# Side-chain swaps in a minibinder against an Actinomycetes metallopeptidase family protein

The starting design, a 73-residue minibinder, was modelled with its strands against an arginine-rich loop and a neighbouring strand and helix of the target, a metallopeptidase family protein from Actinomycetes. All structures and outcomes here were computed rather than measured, with binding predicted from a model's scoring of the interface.

Target sequence: MPRWRSRAEDFDAAALEAFAEIDQHWHTRLQHLDLAVDMVPRMRLRPGESWPEEVVADGLVPLARLVPAGVDRSGQPTRARLVLFRRPLTRRAPDPDDLRDLIYSVLVELVSQHLEISPDEVESGPDGP

Starting design: SVIITIEYDDETFIVEMSDEDLEDLEENGIFEGPALLSSGEVVELAIILDEDNEAIVNYEDGPDGKIEFSEVQ

Structure prediction before any mutation:
């Protein structure tokens, strides 16, 4: 096995593995939901504000966000997206197994928001416990 | 450690960064820690550098009490 797998490739693999655990239960309802990775969050928190529920953050540092489906400036429909922020997530969890677990927990929260079900239901699947 | 002044969106922050903070910022593009506003208010500050090393600065009310900066330059 080549050892040149970059930090970005390692992150992408962890993200896909974490998402696959959720998608195995919910794939028919997640078909139109994209998973995306940005390097950093370009998000500001105004004084006195809290992050909205669509943002998973470690205090002042966003880790991920759900961008709902909508339309762009040209009127074209856009798909809903789960956006993971690679630098904050990797900083929080530099160990690969911890990173996968962190991404999984973050994705559970965002999928919970997207599907409007509890995080426990996301983890357990539609058949329940 | 160093004490630096950061200006962002008409606000001035006075921040003390240790050698470890500076390494973290260089390596990961993120700083988190207490800061002092020009008003004298203590806040929690996050600095996030993008790919172009431009900063996004977030802050919120800090812990009760007073920041005491190191006398070392």
């Amino acid at each position: 096995m080549p050892r040149w797998r970059s930090r970005a490739e390692d992150f992408d693999a962890a993200a896909l593995e974490a998402f696959a655990e959720i998608d195995q239960h919910w794939h028919t309802r997640l078909q139109h939901l994209d998973l995306a990775v940005d390097m950093v969050p370009r998000m500001r928190l105004r004084p006195g504000e809290s992050w909205p529920e669509e943002v998973v953050a470690d205090g002042l540092v966003p880790l991920a966000r759900l961008v709902p489906a909508g339309v762009d400036r040209s009127g074209q429909p856009t798909r809903a997206r789960l956006v993971l922020f690679r630098r904050p997530l990797t900083r929080r969890a530099p160990d690969p197994d911890d990173l996968r677990d962190l991404i999984y927990s973050v994705l559970v929260e965002l999928v919970s928001q997207h599907l409007e079900i509890s995080p426990d239901e996301v983890e357990s699947g539609p058949d329940g416990p | 450690s160093v004490i630096i002044t950061i200006e962002y969106d008409d606000e001035t922050f006075i921040v003390e960064m240790s050698d470890e903070d500076l390494e973290d910022l260089e390596e990961n593009g993120i700083f988190e820690g207490p800061a002092l506003l020009s008003s004298g208010e203590v806040v929690e500050l996050a600095i996030i550098l993008d790919e172009d090393n431009e900063a996004i600065v977030n802050y919120e009310d800090g812990p009760d009490g007073k920041i005491e900066f190191s006398e070392v330059q």

Binder Ile30, Ala46 and Ile48 covered a nonpolar surface formed by target Val40, Pro41, Leu60, Val61 and Pro88. Around it, binder Asp9 formed a salt bridge with target Arg44, binder Asp50 with target Arg42, and binder Asp24 and Glu32 with target Arg91. Binder Asn58 hydrogen-bonded to the target backbone.

## 1. Position 61

Swapping aspartate 61 to proline, in the binder's fifth strand, left predicted binding about level. The aspartate had no stable partner and the proline only grazed target Gly48. The swap was not kept.

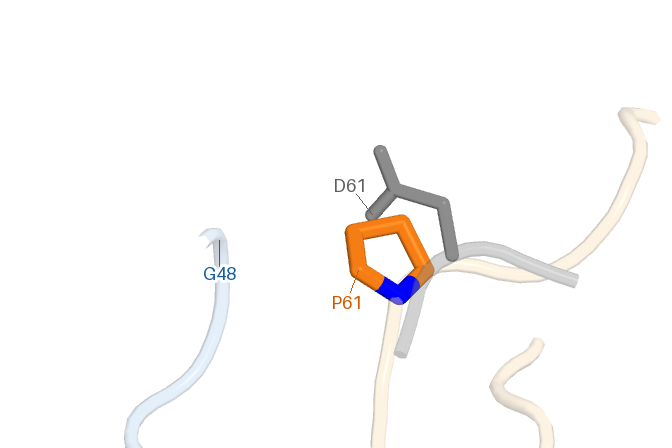
Aspartate 61 (gray) to proline (orange), with target Gly48 (blue). Each close-up shows one of several predicted models, with close polar atoms joined by dashes; a bond that most other predictions lack is treated as absent in the text.

## 2. Position 30

Isoleucine 30 to tryptophan, in the third strand, made little difference by the score and was set aside. The ring retained the isoleucine's contacts with target Val61, Pro88 and Arg91 and reached target Arg87. Neighbouring binder residues Asn28 and Glu32 lost packing, possibly offsetting the new contacts.

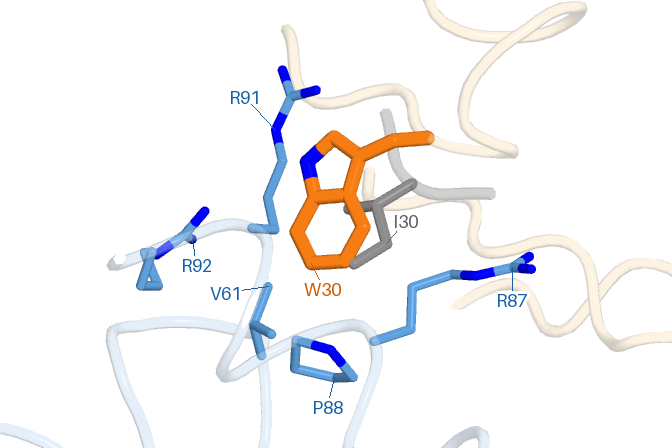
Isoleucine 30 to tryptophan, with target Val61, Arg87, Pro88, Arg91 and Arg92.

## 3. Position 30

Isoleucine 30 to glutamate was predicted to bind about as well as the starting design, which remained the best design so far. The glutamate gave up target Pro88 and formed salt bridges with target Arg91 and Arg92, while binder Glu32 lost its bridge to target Arg91. Charge pairing could apparently stand in for some nonpolar contact here.

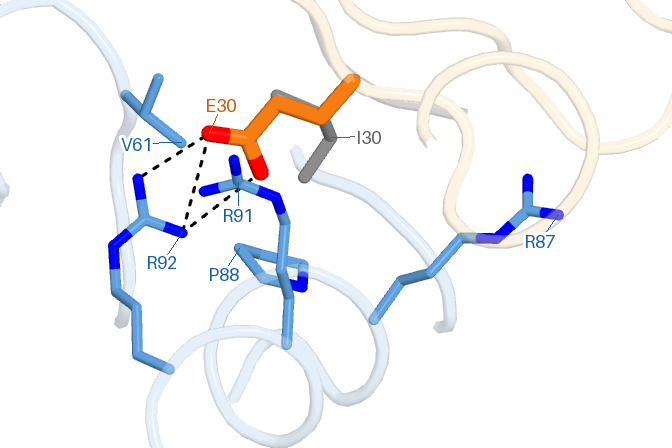
Isoleucine 30 to glutamate, with target Val61, Pro88, Arg91 and Arg92.

## 4. Position 57

Valine 57 to alanine, in the fifth strand, brought a predicted loss. The valine had only brushed target Arg44, yet the variant could not be placed reliably on the target. Valine favors strands more than alanine does, so it may have supported the binder's fold.

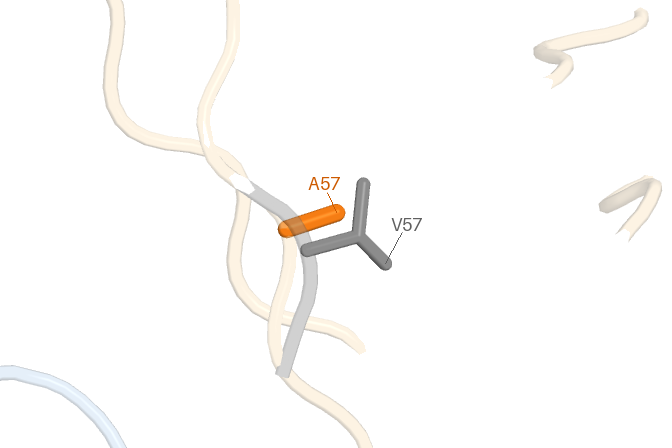
Valine 57 to alanine, with no target residue near enough to show.

## 5. Position 48

Isoleucine 48 to lysine, in the fourth strand, was far inferior by the score. The isoleucine had rested against target Val40, Pro41 and Val61, and with lysine no dependable binding arrangement emerged. This nonpolar patch probably accommodated a charge poorly.

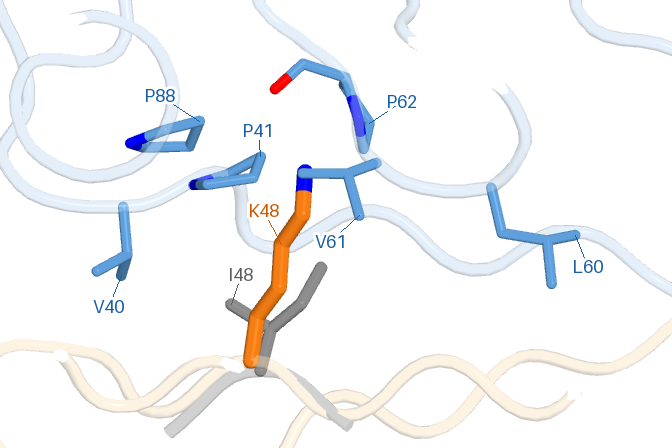
Isoleucine 48 to lysine, overlaid on the earlier pose, with target Val40, Pro41 and Val61.

## 6. Position 62

Glycine 62 to serine, in a binder loop, gave a predicted gain and became the best design so far. Neither residue held a lasting contact with the target, although binder Ile56 now lay against target Arg44. Serine may have restrained the loop, but the contacts offered no direct explanation.

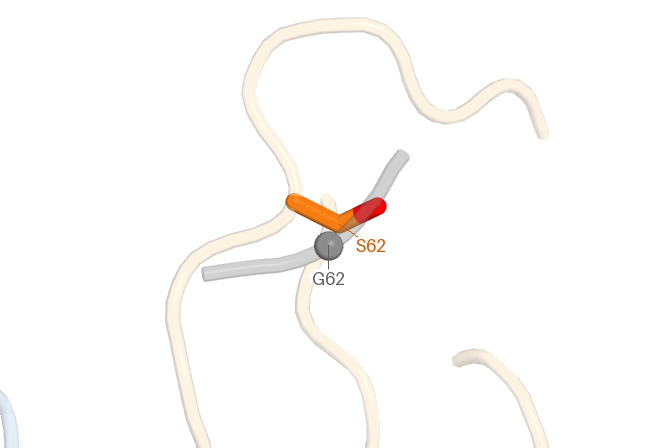
Glycine 62 to serine, with no target residue within drawing range.

## 7. Positions 60 and 61

Glutamate 60 to glutamine and aspartate 61 to proline, made together in the fifth strand, were superior by the score and were carried forward with Ser62. The glutamate had simply leaned on target Leu60. The glutamine kept that contact and hydrogen-bonded to the backbone of target Arg46, Gly48 and Glu49, and both new residues met target Pro47. Binder Asn58 let go of target Leu60.

An amide can donate hydrogen bonds to backbone carbonyls, which a carboxylate cannot, and this plausibly suited the target loop. The proline had been neutral alone, but that was before Ser62, so neither swap could take sole credit.

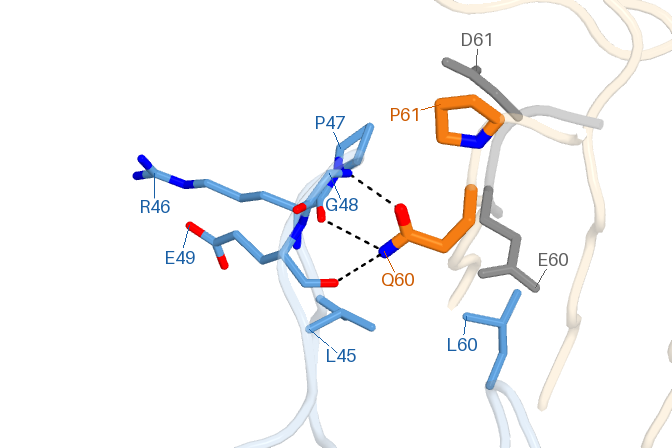
Glutamate 60 to glutamine and aspartate 61 to proline, with target Arg46, Pro47, Gly48, Glu49 and Leu60.

## 8. Position 46

Alanine 46 to glutamine, in the fourth strand, was predicted to bind far worse. The glutamine stayed against target Leu60 and even hydrogen-bonded to its backbone, while binder Asn58 lost its packing with target Leu45. The longer side chain may have crowded a closely fitting spot.

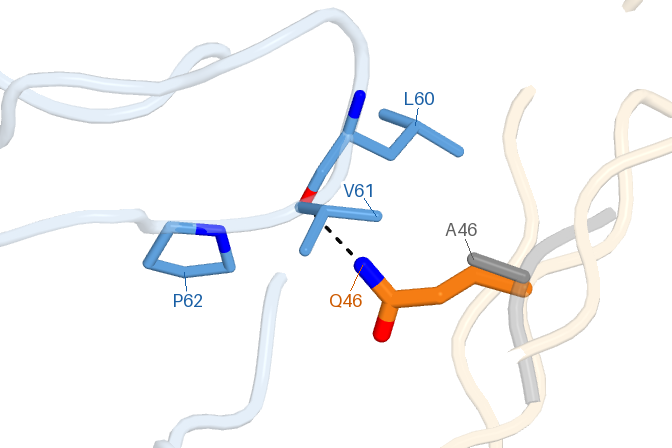
Alanine 46 to glutamine, with target Leu60, Val61 and Pro62.

## 9. Position 51

Glutamate 51 to alanine, in a binder loop, was inferior by the score. In the best design so far, the glutamate touched target Met39 and formed a salt bridge with target Arg42. Short, uncharged alanine did neither, which likely explained the drop.

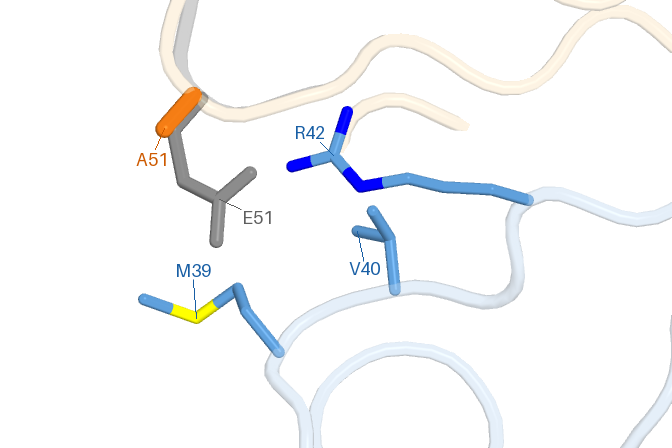
Glutamate 51 to alanine, with target Met39, Val40 and Arg42.

## 10. Position 10

Aspartate 10 to glycine left the prediction essentially unchanged and was not adopted. This loop position had no persistent target contact before or after.

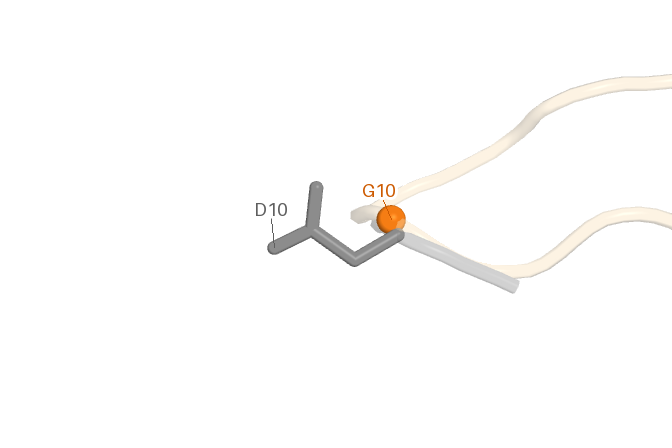
Aspartate 10 to glycine, with no target residue close enough to appear.

## 11. Positions 32 and 46

Glutamate 32 to methionine, in the third strand, combined with alanine 46 to tryptophan, caused a large predicted loss. Methionine stayed on target Val61 and removed a like-charge approach to target Asp58, but forfeited the salt bridge with target Arg91. Tryptophan spread across target Leu60, Val61 and Pro62, while binder Ile30 lost contact with target Val61. Crowding at binder position 46 would agree with trial 8, though the effects of these swaps were not separated.

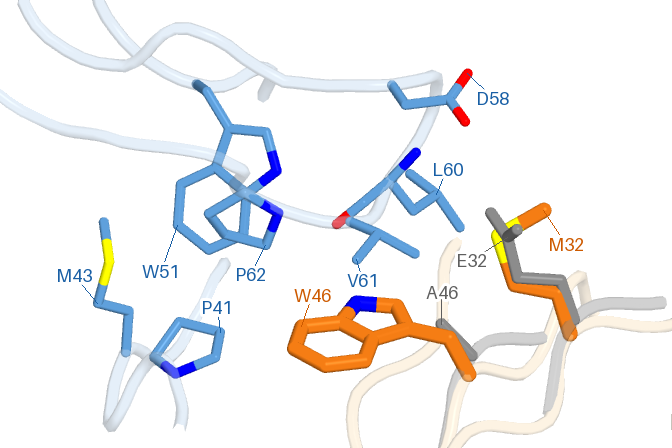
Glutamate 32 to methionine and alanine 46 to tryptophan, with target Asp58, Leu60, Val61 and Pro62.

## 12. Position 55

With alanine 55 to proline, in the fifth strand, the variant was predicted to bind better and became the best design so far. Neither residue engaged the target steadily, and binder Asn58 lost packing with target Leu45, so the contacts did not explain the gain. Proline might have fixed a useful backbone shape.

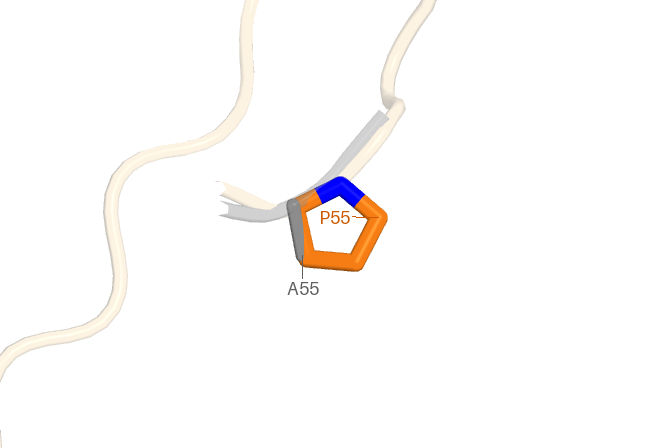
Alanine 55 to proline, with no target residue near enough to draw.

## 13. Position 44

Glutamate 44 to aspartate, in the fourth strand, was roughly neutral by the score and was not retained. Both acids only skimmed target Leu60, so their length apparently mattered little.

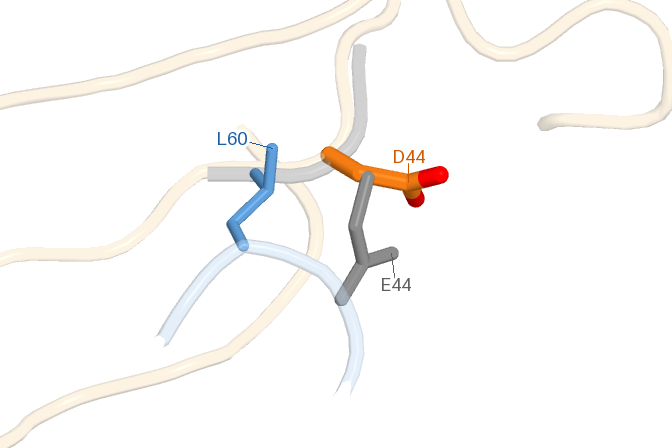
Glutamate 44 to aspartate, with target Leu60.

## 14. Position 45

Leucine 45 to asparagine, in the binder's fourth strand, produced a large predicted loss. The leucine had made only glancing contact with target Leu60, but the variant's placement on the target became uncertain. A polar side chain may have disturbed the binder's own hydrophobic packing.

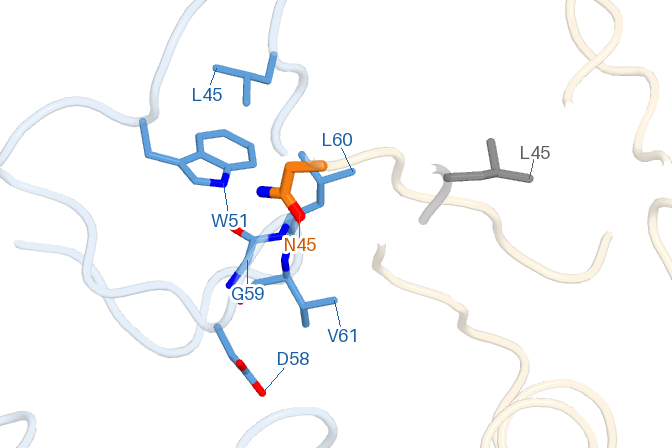
Binder leucine 45 to asparagine, overlaid on the earlier pose, with target Trp51, Asp58, Leu60 and Val61.

## 15. Position 59

Tyrosine 59 to proline, in the fifth strand, was predicted to bind much worse. The tyrosine had lain against target Pro47, which the proline scarcely reached, and binder Gln60 lost its hydrogen bond to target Glu49. New contacts elsewhere did not compensate. Lacking a backbone NH, proline may also have distorted the strand here.

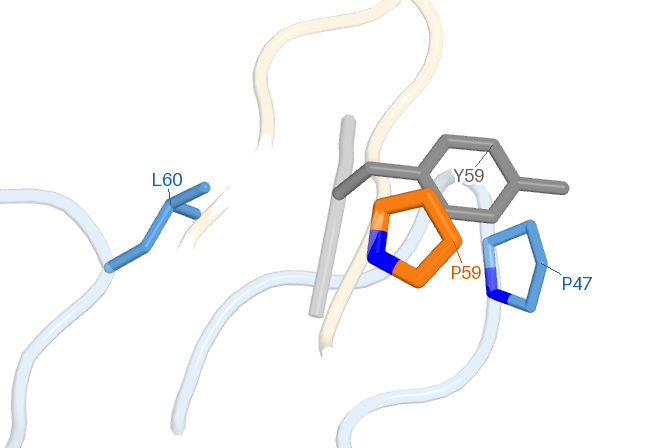
Tyrosine 59 to proline, with target Pro47 and Leu60.

## 16. Positions 48 and 56

Isoleucine 48 to methionine and isoleucine 56 to tyrosine, in the fourth and fifth strands, were together far inferior by the score. Methionine kept target Pro41 but exchanged target Val40 for Val61, and tyrosine reached target Arg44 as well as Arg42. Binder Val57 lost its backbone hydrogen bond to target Arg44, and binder Pro61 left target Pro47. This suggested a shifted fifth strand, although neither swap could be blamed alone.

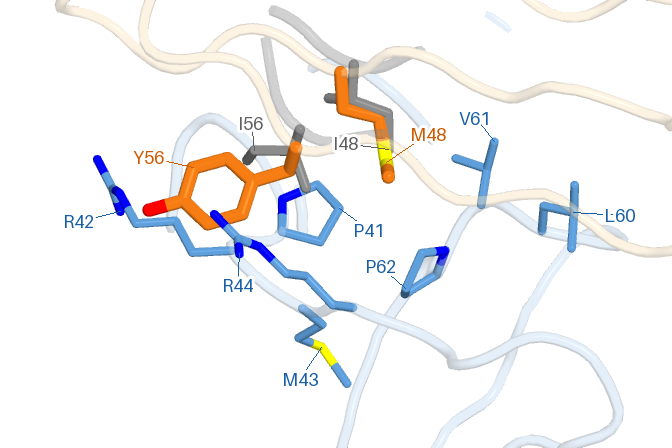
Isoleucine 48 to methionine and isoleucine 56 to tyrosine, with target Pro41, Arg42, Arg44 and Val61.

## The final design and what the target favors

The best design overall came from trial 12 and carried Pro55, Gln60, Pro61 and Ser62. It was predicted to bind far better than the start, with a confidently modelled interface.

Final design: SVIITIEYDDETFIVEMSDEDLEDLEENGIFEGPALLSSGEVVELAIILDEDNEPIVNYQPSPDGKIEFSEVQ

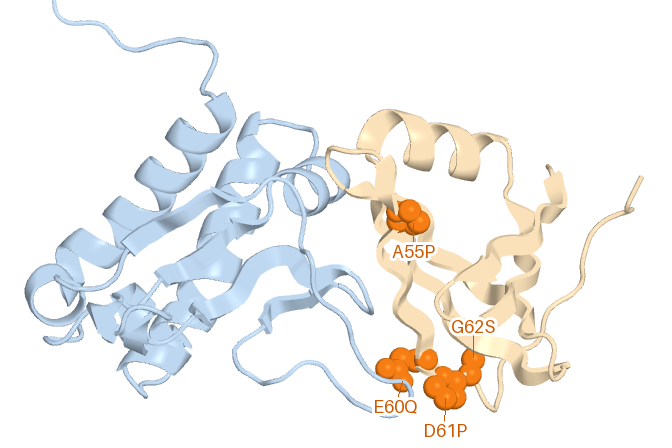
The final complex, with the target pale blue, the binder pale orange and side chains that differ from the start as orange spheres.

The predictions favored a snug nonpolar centre, with isoleucine at binder position 48 against target Val40 and Pro41, and a small alanine at 46 against target Leu60. Acidic binder residues at 9, 24, 32, 50 and 51 paired with the surrounding target arginines, though only Glu51 was tested alone. Along the target loop around Pro47, the preferred binder offered an aromatic Tyr59 and the amide of Gln60 together with Pro61. Binder Pro55 and Ser62 helped without steady contact, and position 30 tolerated aliphatic, aromatic or acidic side chains.

In the binder, the predictions disfavored lysine at 48, bulk at 46, loss of the acid at 51, proline at 59, and methionine at 48 paired with tyrosine at 56. They also favored keeping binder Leu45 and Val57, whose side chains hardly met the target but may have held the binding strands in shape.